The target was a plasmid stabilization system protein from Flavobacteriaceae, possibly a single domain of it, and the binder was a 118-residue nanobody. Nothing was tested at the bench: all structures and effects on binding are model predictions.

Target sequence: MNVIWTPTAELSFVKELDKISKKWSINEIIDFINLVDDFVKKLELGLIEGKGSPKTNLRSFVISKQTTLYFDVFEDTQTIELLLFWNNKDNPKELKEFLNI

Starting nanobody: QVQLVETGGGLVQAGGSLRLSCATSGFTYGLIFMGWYRQAPGKERELVASIVRDELINYADSVKGRFTISRDNAKNTISLEMNSLKPDDTAVYYCNIRSVGYGSRNNWGQGTQVTVSS

Predicted structure:
């Protein structure tokens, strides 16, 4: 599977790092980076699929206690688009707006 | 493809100084973490100094006040200035860079040997 980072995924990932850095140590920042790297590698290898809906290509995966990743899967092109690293404490109305649901 | 090349290692007397450099080729986007690690014989690799998001600098307690990490964006290099070196600083030093987006996300160099004699 080919994994593509959208601009929104890149910005939201950086925002999550900033939130961790304000509250936690360098070890927790590195741990989060490693969790995301491991998850992306597993997506590339087809080892995980995430939680989905039969009506959309949209999938989700809980990366950590605080962060959920949303992504699209396009089986025809063997492509995964990372859409949003969501902070689970943020307003759910904003999530629906980002994902257009 | 990103490649990392560490230079500046060598043999130095205790109390001396060295400057390590990490040259980054092909790496121009999305840097979020830059770090120097070291590994002494029989020990696990440990983080020595890091820069997160070009803002947050962190040092291991054993090197605070003696080592300085810096980035030169014009030369695409990351440096570790090491002063007041001790025999306990003897190790292979590795550069590590993490990025977000397209390309390589976790990059390590081959390492450079630093040997501090008493």
């Amino acid at each position: 599977m080919n994994v593509i980072w959208t601009p929104t995924a890149e910005l939201s990932f950086v925002k999550e790092l900033d939130k961790i850095s304000k509250k936690w140590s360098i070890n927790e920042i590195i741990d989060f980076i490693n969790l995301v790297d491991d998850f992306v590698k597993k997506l590339e290898l087809g080892l995980i699929e995430g939680k989905g809906s039969p009506k959309t290509n949209l999938r989700s995966f809980v990366i950590s206690k605080q962060t959920t990743l949303y992504f699209d899967v396009f089986e025809d092109t063997q492509t995964i688009e990372l859409l949003l690293f969501w902070n689970n404490k943020d307003n759910p109305k904003e999530l629906k707006e980002f994902l257009n649901i | 493809q990103v490649q990392l090349v560490e230079t500046g290692g060598g043999l130095v007397q205790a109390g001396g100084s060295l400057r390590l450099s990490c040259a980054t080729s092909g790496f121009t986007y999305g840097l979020i973490f830059m770090g120097w690690y070291r590994q002494a014989p029989g020990k696990e690799r440990e983080l020595v100094a890091s820069i997160v998001r070009d803002e947050l600098i962190n040092y291991a307690d054993s090197v605070k006040g003696r080592f300085t990490i810096s980035r030169d964006n014009a030369k695409n290099t990351i440096s570790l200035e090491m002063n007041s070196l001790k025999p306990d600083d003897t190790a292979v030093y590795y550069c590590n860079i993490r990025s977000v987006g397209y390309g390589s996300r976790n990059n390590w160099g081959q390492g450079t040997q630093v040997t501090v004699s008493s």

Residues are numbered sequentially along each chain, not by an antibody scheme. Those marked "target" belong to the target, and all others to the nanobody.

The starting design sat against a largely helical surface. In CDR1, Y29 hydrogen-bonded to target E10, I32 packed against target F13, L17 and I33, and F33 met target I30. In CDR2, V52 and N58 rested on target I29 and I26, respectively, and R53 formed a salt bridge with target D18. In CDR3, V100 lay against target W5 and F13, while R98 reached target I33, N34 and D37. Each variant was built on, and compared with, the best design so far, called the working design.

## Variant 1: G101->F + R105->N

In CDR3, G101 grazed target W5 and E10, and R105 had no lasting contact. The variant ranked far worse, and the model could not place it reliably. Glycine permits backbone turns that other residues resist, so phenylalanine may have distorted the loop, although the substitutions were not tested separately.

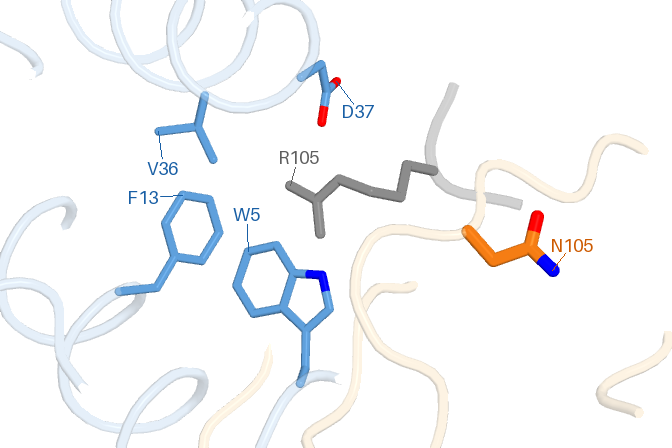
R105->N near target W5, F13, V36 and D37, with the old side chain gray, the new one orange and target residues blue. The close-ups each come from a single predicted structure, whose polar contacts are dashed; the description keeps to bonds found in a majority of the models.

## Variant 2: V52->W + G101->H

V52 in CDR2 rested on target I29, while G101 lay at the edge of the interface. The pair was predicted to be strongly deleterious, and no dependable binding mode emerged. Tryptophan may have been too large for the valine's place, or losing the glycine may have been enough.

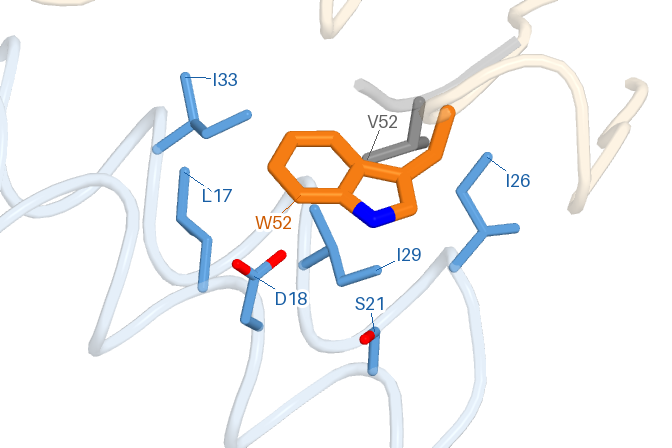
V52->W among target L17, D18, S21, I26, I29 and I33.

## Variant 3: S50->G + G101->D

S50 in CDR2 only brushed target I26, as G101 did target W5 and E10. Predicted binding was much worse, with the nanobody's position uncertain. Besides restricting the backbone, aspartate would bring a negative charge near target E10, a plausible added penalty.

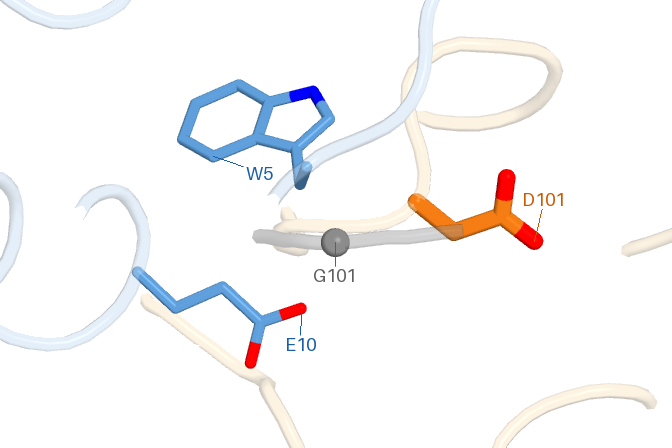
G101->D near target W5 and E10, with the variant overlaid on the earlier design's pose.

## Variant 4: Y29->M + R105->M

Y29 packed against and hydrogen-bonded to target E10, whereas R105 had no regular partner. The change was predicted to be neutral, and the starting design was kept. M29 lost hold of the target and R98 lost its salt bridge to target D37, but M105 settled against target F13, I33, V36 and D37. The new, mostly hydrophobic packing may have offset the polar losses.

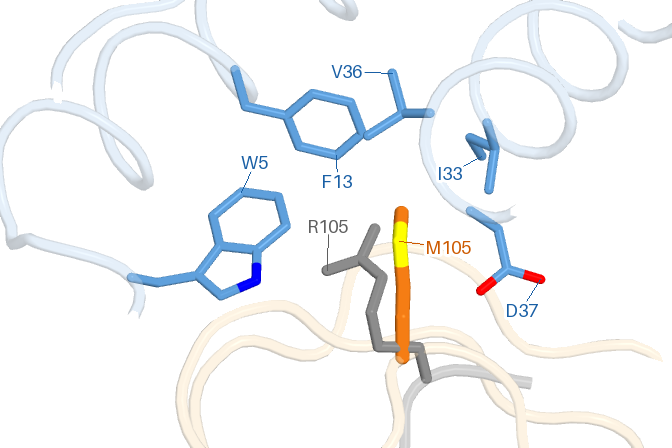
R105->M with target W5, F13, I33, V36 and D37.

## Variant 5: Y29->K + V100->K

Y29 bonded to target E10, and V100 covered target W5 and F13. This variant ranked far below the working design and had no trustworthy pose. Lysine might seem suited to a nearby glutamate, but at position 100 it would press a charge against aromatic rings, probably at a cost in lost hydration.

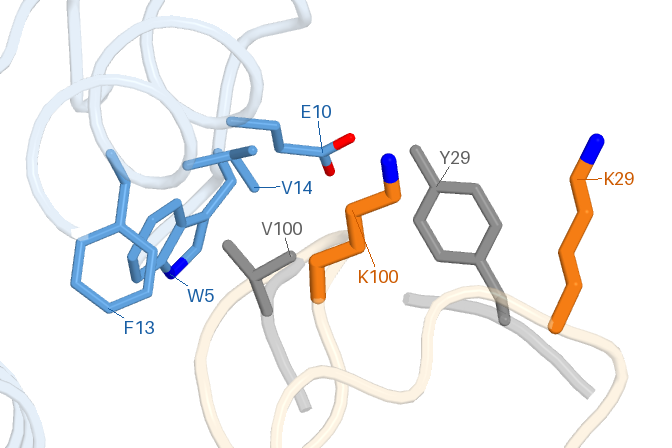
V100->K and Y29->K near target W5, E10, F13 and V14, overlaid on the earlier design's pose.

## Variant 6: Y29->P + R98->L

Y29 engaged target E10, while R98 packed on target I33, hydrogen-bonded to target N34 and paired with target D37. The variant was predicted to bind much worse, and its placement was unresolved. Leucine cannot make arginine's polar interactions, and proline may also have bent CDR1.

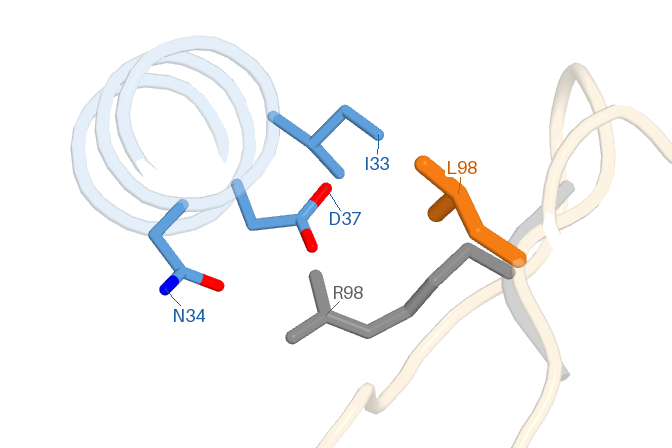
R98->L near target I33, N34 and D37, overlaid on the earlier design's pose.

## Variant 7: S50->T + V52->F + Y102->D

V52 packed on target I29, while S50 and the CDR3 residue Y102 skimmed target I26 and E10, respectively. Together the substitutions ranked worse, leaving no reliable contacts to read. Crowding at position 52 and repulsion between D102 and target E10 were both possible causes.

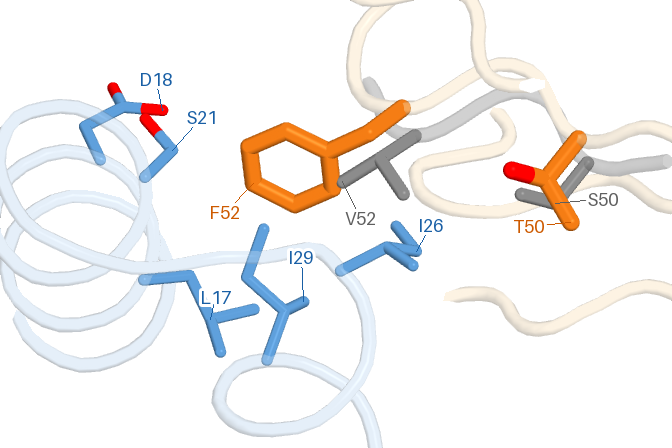
V52->F and S50->T near target L17, D18, S21, I26 and I29.

## Variant 8: I32->G + L56->F

I32 sat among target F13, L17 and I33, and L56 in CDR2 lightly touched target S21 and I29. The prediction was strongly deleterious, with no settled pose. Removing the isoleucine side chain probably left a hole in the hydrophobic center of the interface, though F56 could have contributed.

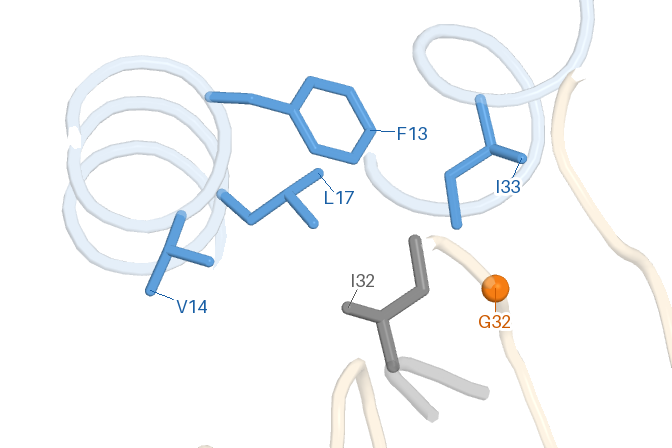
I32->G beside target F13, V14, L17 and I33.

## Variant 9: Y29->L + R98->K + V100->I

These positions held target E10 (Y29), target I33, N34 and D37 (R98), and target W5 and F13 (V100). The variant was predicted to bind worse, and the model was unsure where it sat. Leucine lacks tyrosine's hydroxyl and lysine has fewer hydrogen-bond donors than arginine, so weakened polar contacts at both ends may have been responsible.

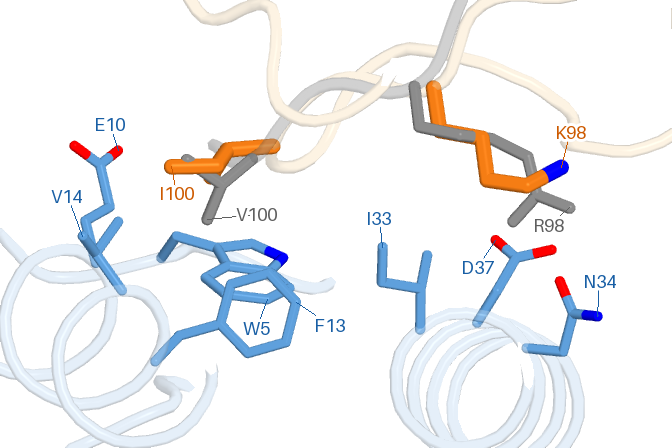
V100->I and R98->K with target W5, E10, F13, V14, I33, N34 and D37.

## Variant 10: G101->A + Y102->R

Both CDR3 residues made only glancing contact with target E10, and G101 also with target W5. The pair ranked far worse and could not be docked with confidence. If position 101 was responsible, even a methyl group was too much, which would suggest a backbone requirement.

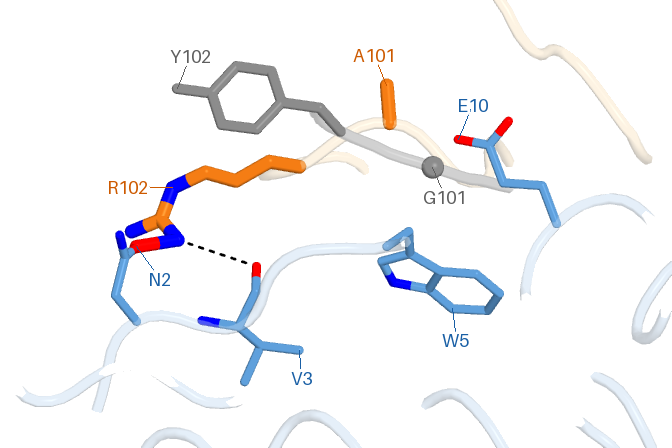
Y102->R and G101->A near target N2, V3, W5 and E10.

## Variant 11: F33->W + S50->D

F33 packed against target I30, and S50 lay just within reach of target I26. Binding was predicted to be far worse, with no well-defined complex. A larger ring may not have fitted, and aspartate would be poorly hydrated beside these isoleucines.

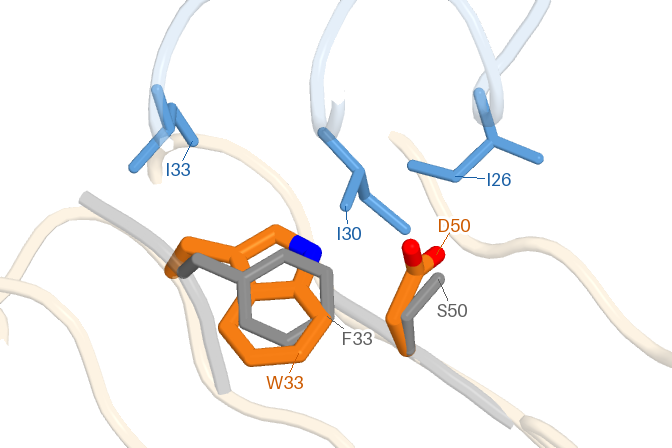
F33->W and S50->D near target I26, I30 and I33, overlaid on the earlier design's pose.

## Variant 12: R53->H + R98->H

R53 lay along target V14 and paired with target D18, while R98 contacted target I33, N34 and D37. The double substitution was predicted to be deleterious. H53 kept only target V14, and H98 only target I33. The nanobody shifted: F33 gained target I33 and framework L47 gained target I26, but I32 left target I33 and V52 left target I29. Short, mostly uncharged histidines apparently could not replace the polar contacts on both flanks at once.

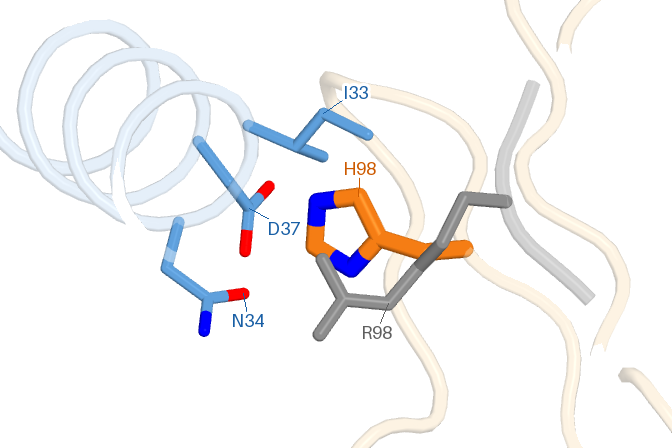
R98->H with target I33, N34 and D37.

## Variant 13: Y29->D + N106->H

Y29 donated a hydrogen bond to target E10, and N106 in CDR3 made marginal contact with target D37. The variant ranked much worse, and its pose was unreliable. Aspartate probably turned the attraction to target E10 into repulsion, while the effect of H106 remained unclear.

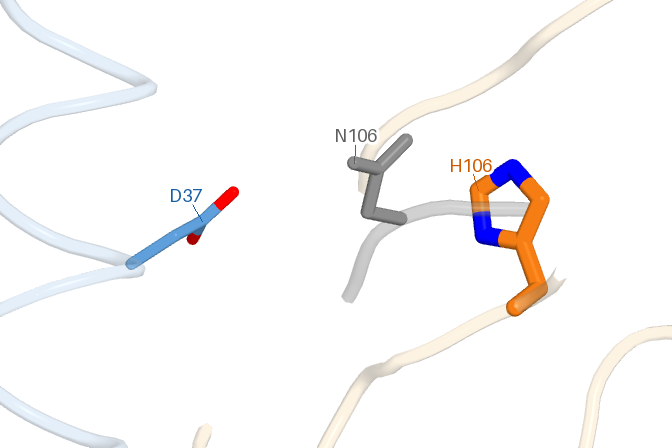
N106->H near target D37, overlaid on the earlier design's pose.

## Variant 14: L56->Y + V100->I + Y102->R

L56 brushed target S21 and I29, V100 packed on target W5 and F13, and Y102 grazed target E10. This combination was predicted to bind far better and became the working design.

Y56 lay against target S21 and K22, I100 added target E10 to the valine's contacts, and R102 only skimmed target N2, V3 and I4. Elsewhere, L47 reached target I26, R53 reached target L17 and R105 paired with target E44, while R98 lost target I33 and D37. Fuller packing at 56 and 100 was a likely reason, but no substitution was isolated. I100 and R102 had each appeared in a lower-ranking variant, so their partners evidently mattered.

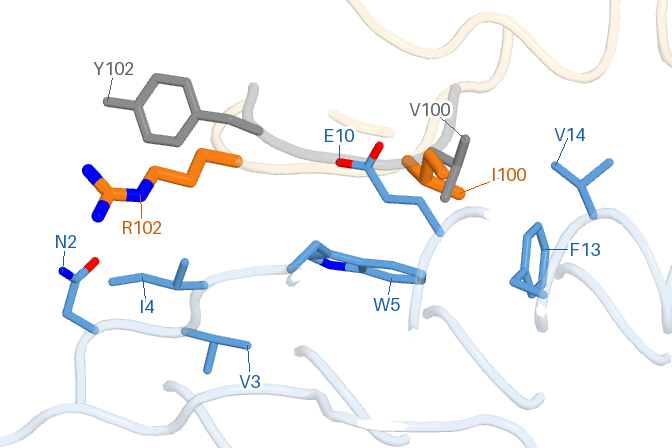
V100->I and Y102->R with target N2, V3, I4, W5, E10, F13 and V14.

## Variant 15: R53->N + N58->H

R53 now packed along target V14, L17 and D18 and retained its salt bridge to the last, while N58 touched target I26. The pair was predicted to be beneficial and was carried forward. N53 hydrogen-bonded to the backbone of target V14 and stayed against target L17, and H58 remained on target I26. Y56 gained a hydrogen bond to target D18, and F33 reached target I33. The compact amide may have let the tyrosine take over at the aspartate, making the salt bridge dispensable.

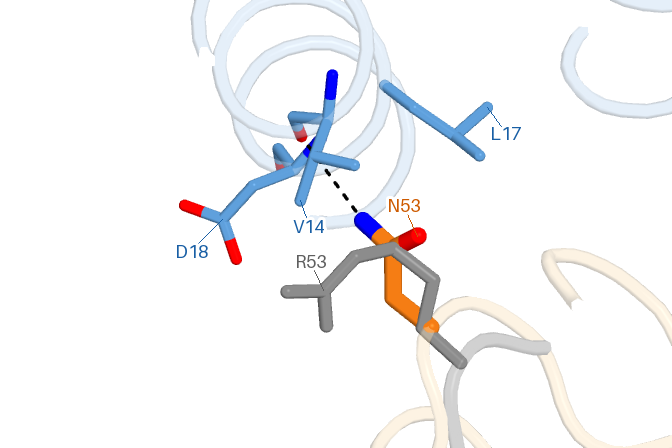
R53->N with target V14, L17 and D18.

## Variant 16: T28->I + R105->G

T28 in CDR1 had no persistent contact, whereas R105 by now paired with target D37 and E44 and lay on target V40. The variant ranked better and replaced the working design. Neither new residue held the target, but R98 regained target I33. The contacts did not readily explain the gain, which may have come from a change in loop shape.

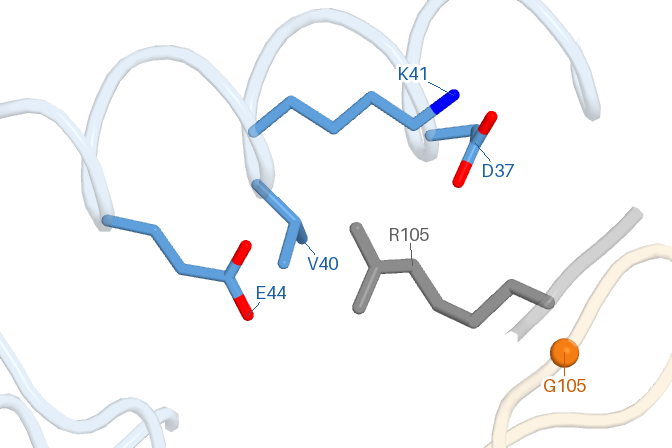
R105->G near target D37, V40, K41 and E44.

## Variant 17: F33->S + Y56->W + R102->K

F33 covered target I30 and I33, Y56 hydrogen-bonded to target D18 and packed on target D18, S21 and K22, and R102 grazed target E10. These substitutions were predicted to be strongly deleterious.

S33 lost contact, and K102 remained peripheral. W56 spread over target L17, D18, S21, I26 and I29 without the hydrogen bond. V52 moved from target L17 and I29 to target I26, which L47 released, and H58 hydrogen-bonded to target N27. The tryptophan's broad contact probably could not compensate for the missing phenylalanine and the rearranged core.

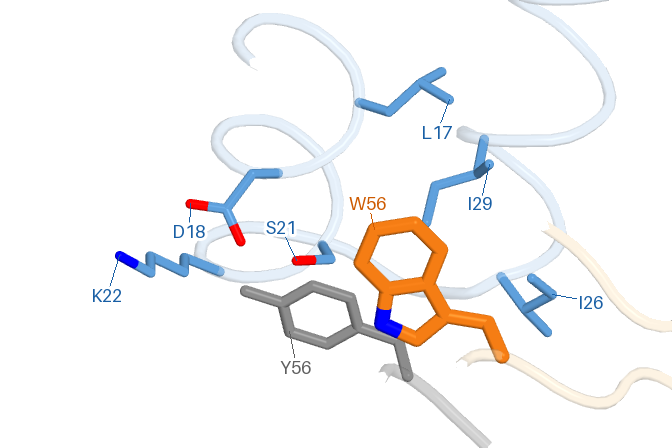
Y56->W among target L17, D18, S21, K22, I26 and I29.

## Variant 18: V52->L + G101->W

V52 nestled against target L17 and I29, and G101 still skimmed target W5 and E10. The variant was predicted to bind far worse and had no dependable pose. This fitted both a tight space at 52 and a need for glycine at 101, without distinguishing between them.

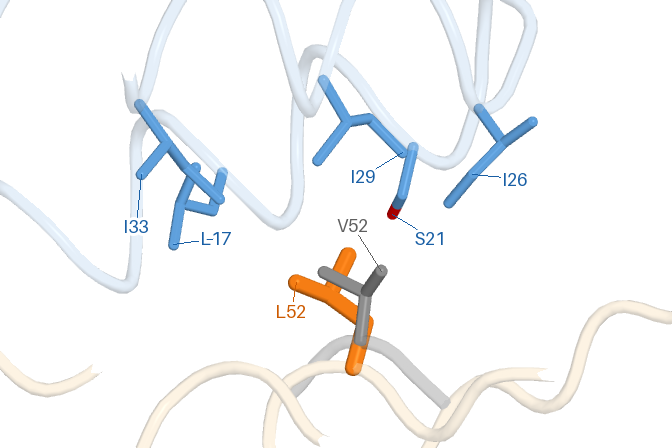
V52->L near target L17, S21, I26, I29 and I33.

## Variant 19: N53->V + G101->Y

N53 bonded to the backbone of target V14 and packed on target L17, while G101 sat near target W5 and E10. The pair ranked far worse. V53 touched target V14 and L17 but made no hydrogen bond. Y101 packed on target W5 and bonded to target E10, which Y29 lost. R102 reached target V40, K41 and E44, and F33 left target I33. The new contacts seemed to come from a rearranged CDR3, at the expense of established ones.

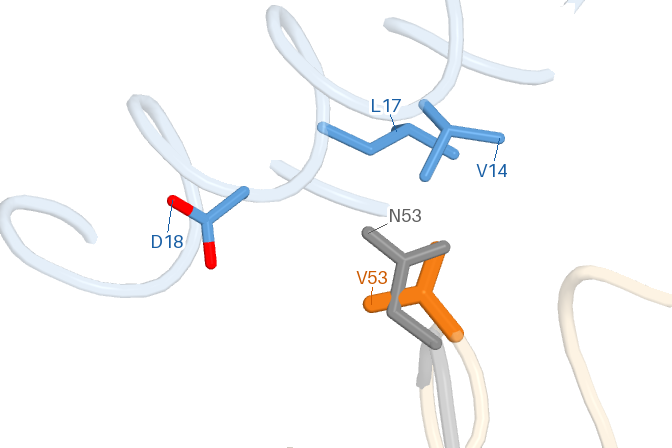
N53->V with target V14, L17 and D18.

## The final design

The best design overall was variant 16, carrying T28->I + R53->N + L56->Y + N58->H + V100->I + Y102->R + R105->G. It ranked far better than the start, and its interface was predicted with confidence.

Final nanobody: QVQLVETGGGLVQAGGSLRLSCATSGFIYGLIFMGWYRQAPGKERELVASIVNDEYIHYADSVKGRFTISRDNAKNTISLEMNSLKPDDTAVYYCNIRSIGRGSGNNWGQGTQVTVSS

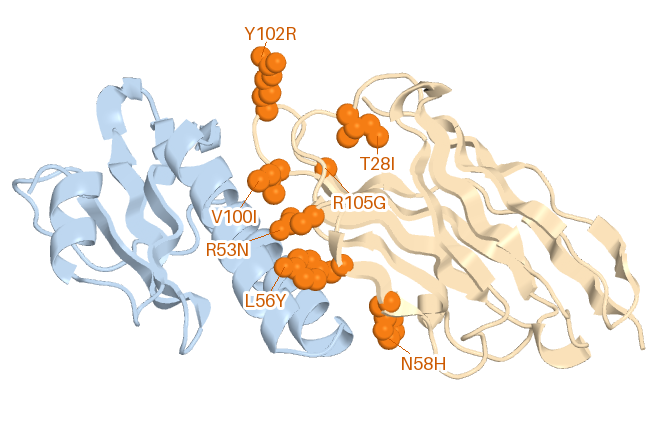
The whole final complex, with the target pale blue, the nanobody pale orange and side chains that differ from the start as orange spheres.

## What the predictions favor

Because substitutions always came in groups, preferences at single positions remain inferences. The predictions favored a close-fitting hydrophobic core: I32 against target F13, L17 and I33, F33 against target I30 and I33, and a small branched V52 against target L17 and I29. L47 and H58 covered target I26, and an aliphatic I100 suited target W5 and F13.

Around that core, they favored hydrogen-bond donors: Y29 to target E10, N53 to the backbone of target V14, Y56 to target D18 and R98 to target N34. Salt bridges mattered less than might be expected, since those from positions 53, 98 and 105 were all lost in variants that ranked better. E55 remained close to the like-charged target D18, a possible liability that was never tested.

The changes to avoid were replacing G101 or R98, enlarging V52, stripping the side chains at 32 or 33, putting a charge on the aromatic patch at 100, and adding acidic residues near target E10. Every variant with one of these ranked worse, even when it made new contacts.